# Engineering a nanobody against a Kurthia isochorismatase family protein

The target is an isochorismatase family protein from Kurthia.

Target sequence: MNTILVIIDVQQKIMDVMYDTERSMNKMVQLIQGAKVVEWPIFLFEQYPKGLGPTAKEIQQLLPNIQPIAKTTFSAFENEEFKQTLRTFKQKPQIILCGIETHICVYQTAIQLLEAGYDVWCIAEATSARTSESQNIGLALIQQAGGKIANNELVLFNALKDAKHSKFKEISQLIK

Starting nanobody, numbered sequentially rather than by an antibody scheme: EVQLVESGGGLVQAGGSLRLSCVASGISISHDIMAWYRQPPGNERDWVATIWGDDTDIADSVKGRFTVSRDNAKNTLYLQMNSLEPEDTATYYCWDVQIRIWGQGTLVTVSS

Co-folded model of the target and the binder:
Amino acid sequence: MNTILVIIDVQQKIMDVMYDTERSMNKMVQLIQGAKVVEWPIFLFEQYPKGLGPTAKEIQQLLPNIQPIAKTTFSAFENEEFKQTLRTFKQKPQIILCGIETHICVYQTAIQLLEAGYDVWCIAEATSARTSESQNIGLALIQQAGGKIANNELVLFNALKDAKHSKFKEISQLIK
Amino acid sequence: EVQLVESGGGLVQAGGSLRLSCVASGISISHDIMAWYRQPPGNERDWVATIWGDDTDIADSVKGRFTVSRDNAKNTLYLQMNSLEPEDTATYYCWDVQIRIWGQGTLVTVSS
Repeated sequence: MNTILVIIDVQQKIMDVMYDTERSMNKMVQLIQGAKVVEWPIFLFEQYPKGLGPTAKEIQQLLPNIQPIAKTTFSAFENEEFKQTLRTFKQKPQIILCGIETHICVYQTAIQLLEAGYDVWCIAEATSARTSESQNIGLALIQQAGGKIANNELVLFNALKDAKHSKFKEISQLIK
Repeated sequence: EVQLVESGGGLVQAGGSLRLSCVASGISISHDIMAWYRQPPGNERDWVATIWGDDTDIADSVKGRFTVSRDNAKNTLYLQMNSLEPEDTATYYCWDVQIRIWGQGTLVTVSS
């Protein structure tokens, strides 16, 4: 099964003004750690990093070899290299989506992916916005468009499928 | 240090075959999205092939002639090129899509 993690714009300067940043950062870290255990390819995006600075250190430390994809569009799906990569496989991958802001870049990315026929799973606890109201609006519209709203435990246990999976102990310890 | 090193290029007659290799060091590529691109003289880099897990896709211009594969034990990406044509003359690069690094390239020259 082909699953990818897409991380949207988790840059320190942007995170500094988000709602409940400590909790959402912890969940983003947990999701990335889980994605590494189950070996999902990871795509990391940054919004206008010349002006908005780099991805938060907590995330960079988990992804030392990944170079972020810079964008000025709100939707990451507008990136032609990323779009081309997704189009080259007969079986569309499942997209696990996280990042900020829930109602802007995350929302627009989710909608475009859904319109293109991808299976999109937005990880609610690993998204944020400047207000909880904006986060909830973004999640509601993603769900209305056919996206699945999930959390870390749900998608990581879906990847395992069976308690006999070789990675079960690692994922269980991570989630506790 | 993370590196991708291509090899296997050279001069070949039209209709011939070559196998290109891309050896990765400093990372495992076994679960990465890997691609081959080529840059004909004086032109932009063109996508040639992509591999992800067991899935592959090949550019229409070389479909049926080129195949991409991976040997996880050797941490190596391959491009098998058959029925080569002069239009296939280019520098061939491997690319790790997530890490976004290129190899140095290996030159393939196909003479008529």

All structures and binding outcomes here are computed predictions, not measurements.

## 1. Position 98

The first variant changes Q to N at position 98, in CDR3, and scores about level with the starting design, which remains the template. Both amides rest against target P41, so one methylene seems to matter little. Binder T50 loses contact with target F89 at no evident cost.

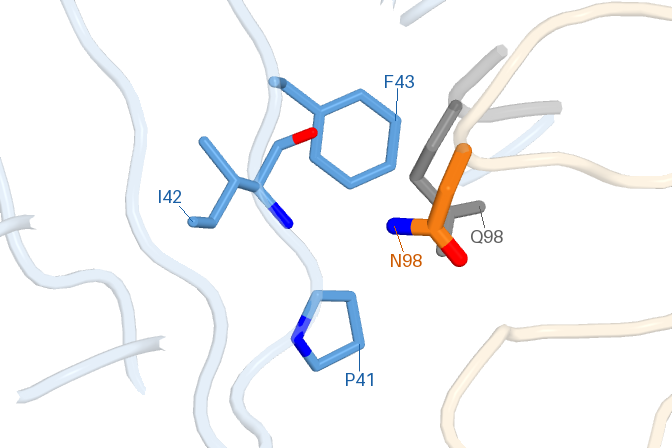
Q to N at position 98, with the old side chain gray, the new one orange, and target P41, I42 and F43 blue. In every panel, a dashed line is a polar contact in that particular model; the text goes by what most predictions agree on, which may be fewer bonds.

## 2. Positions 50 and 57

Two CDR2 mutations, T to W at position 50 and D to L at position 57, together score below the template. The original residues touch target F89 and T88, respectively. The variant has no reliably modelled complex, and neither mutation can be blamed individually.

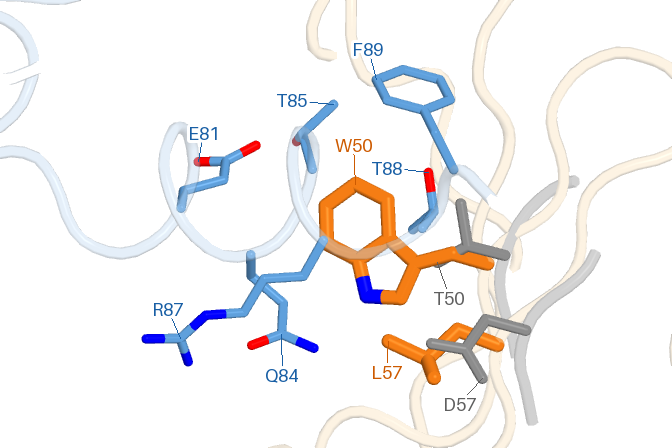
T to W at position 50 and D to L at position 57, with target T85, T88 and F89.

## 3. Positions 26 and 100

With G to P at position 26 in CDR1 and R to H at position 100 in CDR3, the nanobody scores below the template. Binder G26 has no stable target contact, whereas R100 forms a salt bridge with target E81. Shorter, mostly neutral histidine would struggle to keep that bridge, but the variant's placement is uncertain and proline may also contribute.

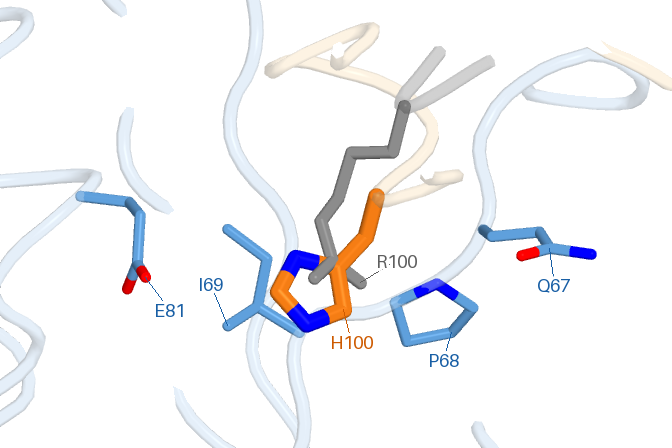
R to H at position 100, beside target Q67, P68, I69 and E81.

## 4. Positions 99 and 100

Pairing I to H at position 99 with R to S at position 100 scores below the template. These CDR3 mutations replace the residues that meet target N65 and E81. No dependable complex emerges, and their effects cannot be separated.

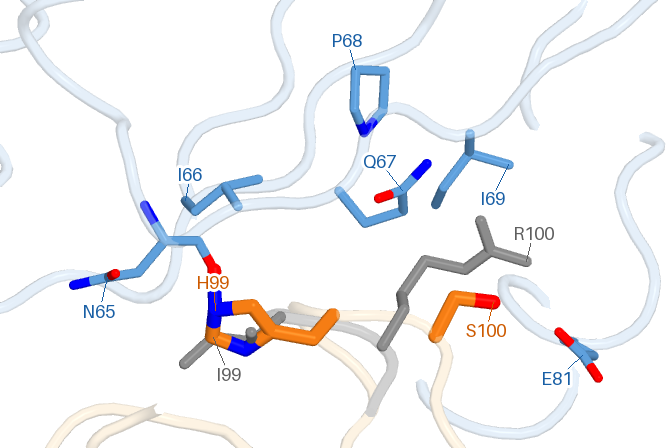
I to H at position 99 and R to S at position 100, with target N65 through I69 and E81.

## 5. Position 31

In CDR1, H to L at position 31 scores below the template. Histidine lies against target E39 and hydrogen-bonds to it. Leucine's side chain cannot make that bond, a possible explanation, although the variant yields no trustworthy structure to inspect.

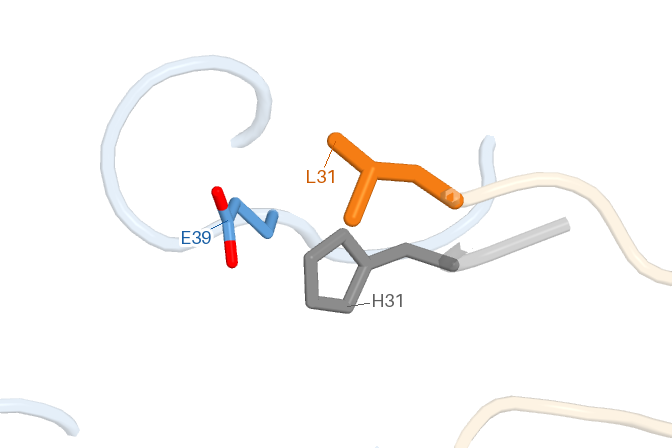
H to L at position 31, next to target E39.

## 6. Position 97

Changing V to A at position 97, in CDR3, gives a variant that scores far above the template and replaces it. Valine packs against target F43 and T85, while alanine only grazes them. Meanwhile, binder T50 gains contact with target T88, and binder W52 with target T3. The smaller side chain may let the surrounding surface settle more closely.

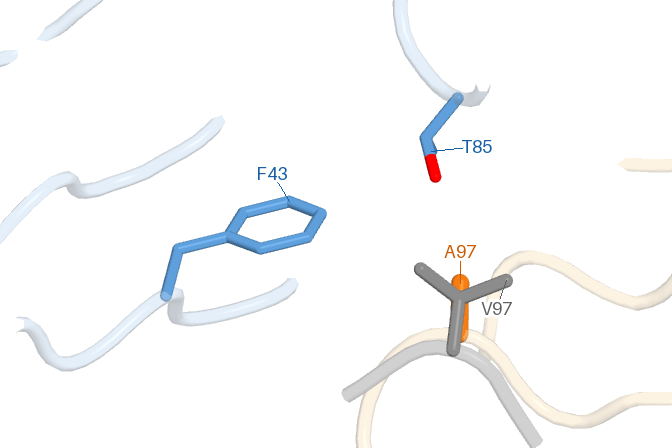
V to A at position 97, with target F43 and T85.

## 7. Position 55

The CDR2 mutation D to F at position 55 scores far below the new template. Aspartate hardly reaches target N2, and phenylalanine packs against it, so the contacts alone do not explain the drop. A hydrophobic ring may be poorly suited to this polar neighbor.

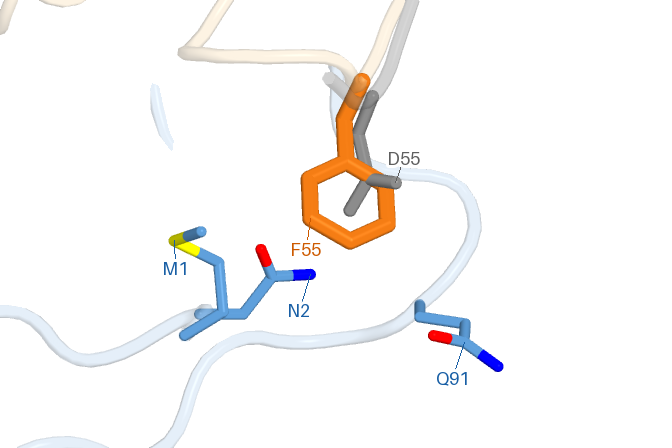
D to F at position 55, near target M1, N2 and Q91.

## 8. Position 95

A variant with W to I at position 95, in CDR3, scores far below the template. Tryptophan lies against target E81, the partner of binder R100. With isoleucine the nanobody cannot be placed reliably, suggesting that the broad ring supports this part of the interface.

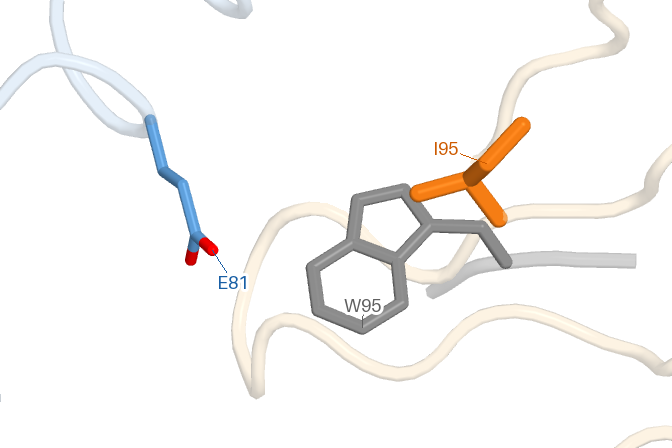
W to I at position 95, beside target E81.

## 9. Position 100

On its own, R to I at position 100 scores far below the template. Besides pairing with target E81, arginine packs along target Q67 and I69 and hydrogen-bonds to the backbone of P68. Isoleucine offers neither charge nor a side-chain donor, which may be why no convincing complex is predicted.

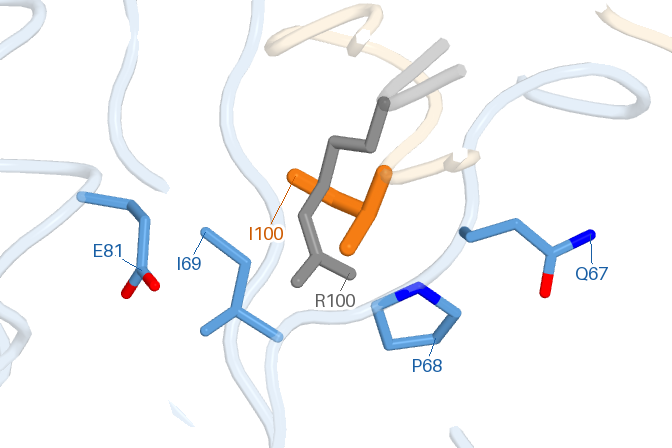
R to I at position 100, with target Q67, P68, I69 and E81.

## 10. Positions 31 and 52

Combining H to L at position 31 with W to F at position 52, in CDR2, scores below the template. Leucine touches target E39 without the hydrogen bond. Phenylalanine keeps target N2, P41 and F89 but misses T3, I4 and P93, which the larger tryptophan reaches. Binder T50 and R100 also lose target F89 and Q67, respectively. Either mutation could be responsible.

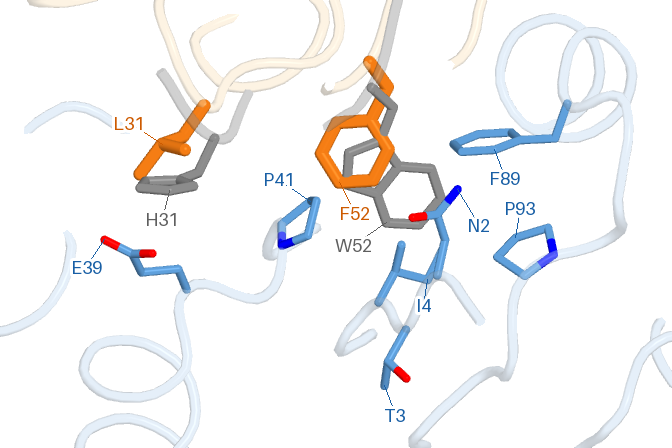
H to L at position 31 and W to F at position 52, with target N2, T3, I4, E39, P41, F89 and P93.

## 11. Position 99

Mutating I to N at position 99 produces a score far below the template's. Isoleucine packs against target N65, whereas asparagine only brushes N65 and Q67. Binder I27, T50 and Q98 lose their respective contacts with target N65, F89 and P41. These losses apparently outweigh gains elsewhere, including a hydrogen bond from binder D57 to the backbone of target K90.

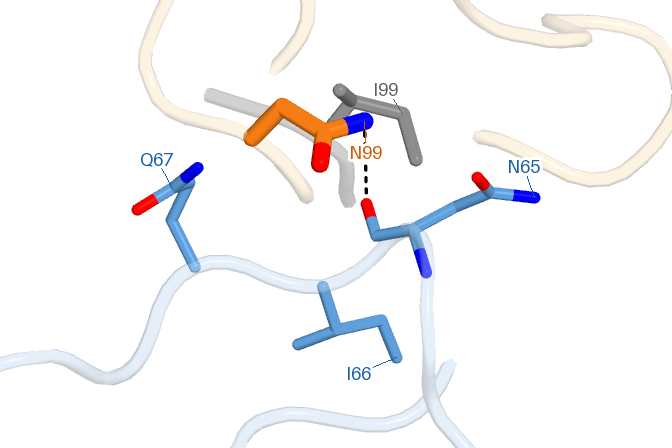
I to N at position 99, alongside target N65, I66 and Q67.

## 12. Positions 30 and 99

Together, S to R at position 30 in CDR1 and I to A at position 99 score above the template, and both are carried forward. Neither residue at position 30 makes a lasting target contact. Alanine only skims target N65 and Q67, but neighboring binder Q98 gains a backbone-to-backbone hydrogen bond with target Q67, and binder D57 now touches target F89. A small residue may let the backbones approach, though alanine's contribution is not isolated.

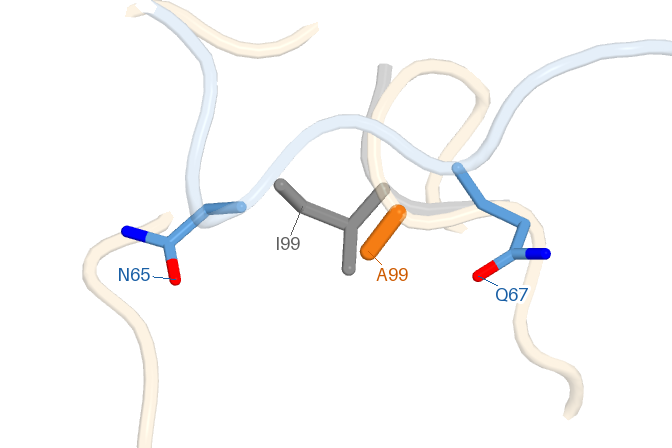
I to A at position 99, with target N65 and Q67.

## 13. Position 100

The variant carrying R to L at position 100 scores far below the updated template. Its binding geometry is unresolved. Leucine could mimic some of arginine's packing on target Q67 and I69, but not its polar bonds to P68 and E81.

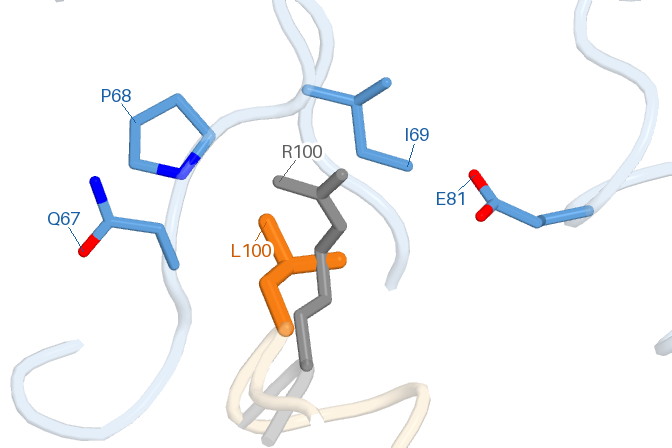
R to L at position 100, near target Q67, P68, I69 and E81.

## 14. Position 97

Going from A to G at position 97 puts the score far below the template's. Alanine now packs against target F43, and glycine all but loses that contact. Binder Q98 gains a hydrogen bond to the backbone of target I42, while binder D57 loses target F89. A methyl group seems the best fit, with valine perhaps too bulky and glycine too small or flexible.

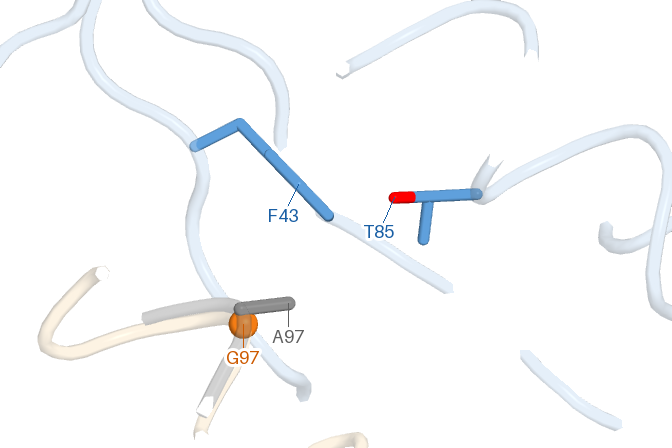
A to G at position 97, beside target F43 and T85.

## 15. Position 100

With R to F at position 100, the design scores far below the template. No reliable complex is predicted. Aromatic bulk appears to be no substitute for arginine's salt bridge to target E81 and hydrogen bond to target P68.

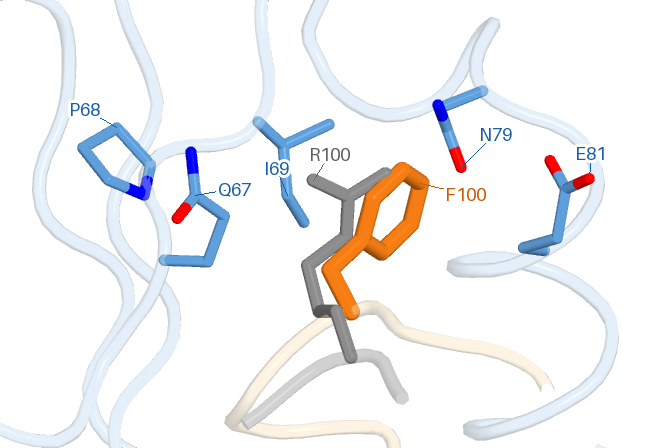
R to F at position 100, with target Q67, P68, I69, N79 and E81.

## 16. Position 57

In CDR2, D to H at position 57 scores above the template and is kept. Both residues pack against target T88, F89 and K90, but aspartate hydrogen-bonds only to the backbone of K90, and histidine to that of all three. Its ability to donate as well as accept hydrogen bonds may suit this stretch. Binder K63 also no longer sits near the like charge of target K90, although binder I33 loses target T85.

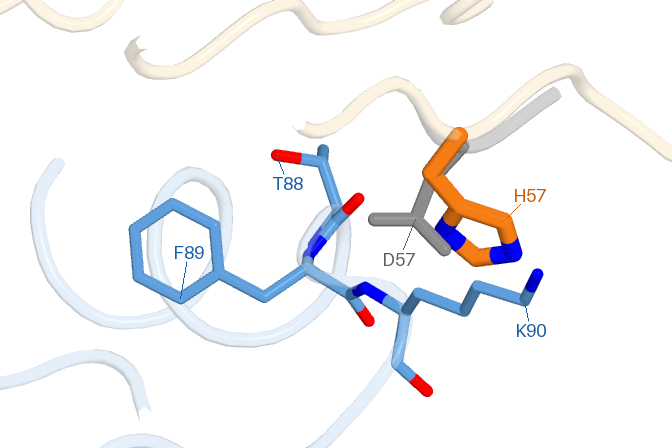
D to H at position 57, alongside target T88, F89 and K90.

## 17. Position 50

The mutation T to R at position 50 scores below this template. Threonine hydrogen-bonds to target T88 and touches both T88 and F89. Arginine adds a bond to the T88 backbone but gives up F89, and binder W52 loses target T3, I4 and P93. The longer side chain may disturb the seating of CDR2.

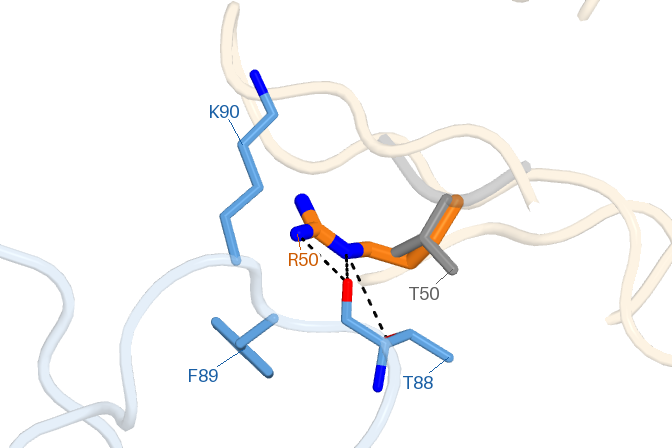
T to R at position 50, with target T88, F89 and K90.

## 18. Position 33

Changing I to F at position 33, in CDR1, leaves the variant scoring below the template. Isoleucine meets target P41, F43 and F89; phenylalanine keeps only F89 and adds T85. Binder T50 loses target F89, and binder W52 loses target I4 and P93, suggesting that the ring crowds this hydrophobic patch.

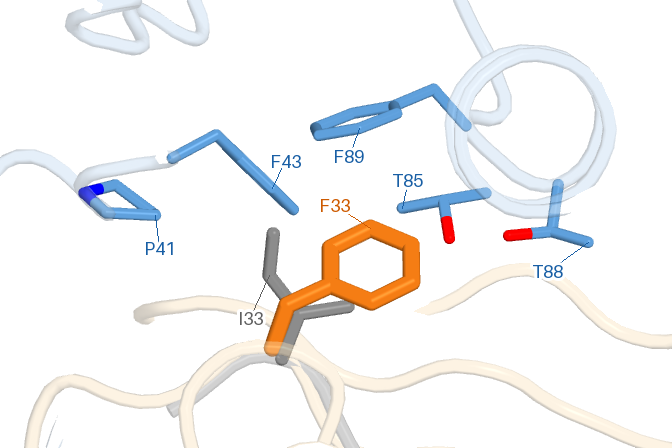
I to F at position 33, among target P41, F43, T85, T88 and F89.

## What the target wants from a binder

Variant 16 is the best design and scores far above the start, with a confidently predicted interface. It carries S to R at position 30, D to H at position 57, V to A at position 97 and I to A at position 99.

Final sequence: EVQLVESGGGLVQAGGSLRLSCVASGISIRHDIMAWYRQPPGNERDWVATIWGDDTHIADSVKGRFTVSRDNAKNTLYLQMNSLEPEDTATYYCWDAQARIWGQGTLVTVSS

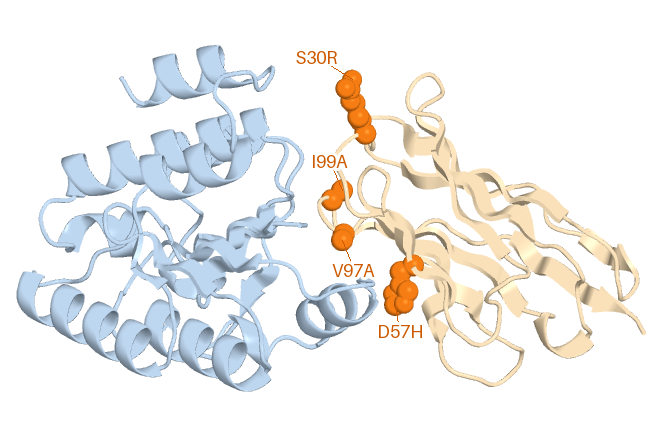
The final complex, with the target pale blue, the binder pale orange and side chains that differ from the start as orange spheres.

The predictions favor covering the target's hydrophobic P41, F43 and F89 patch with binder I33 and a broad W52, beside a compact T50. Around this patch they favor specific polar partners: binder H57 for the target backbone from T88 to K90, and binder R100 for target E81 and the P68 backbone, with binder W95 alongside. Histidine is preferred to leucine opposite target E39.

In CDR3, predicted binding is best with alanine at position 97, and probably benefits from alanine at 99, although that mutation is tested only with R30. The predictions argue against replacing R100 or W95, adding bulk at 33 or 50, and placing phenylalanine at 55, glycine at 97 or asparagine at 99.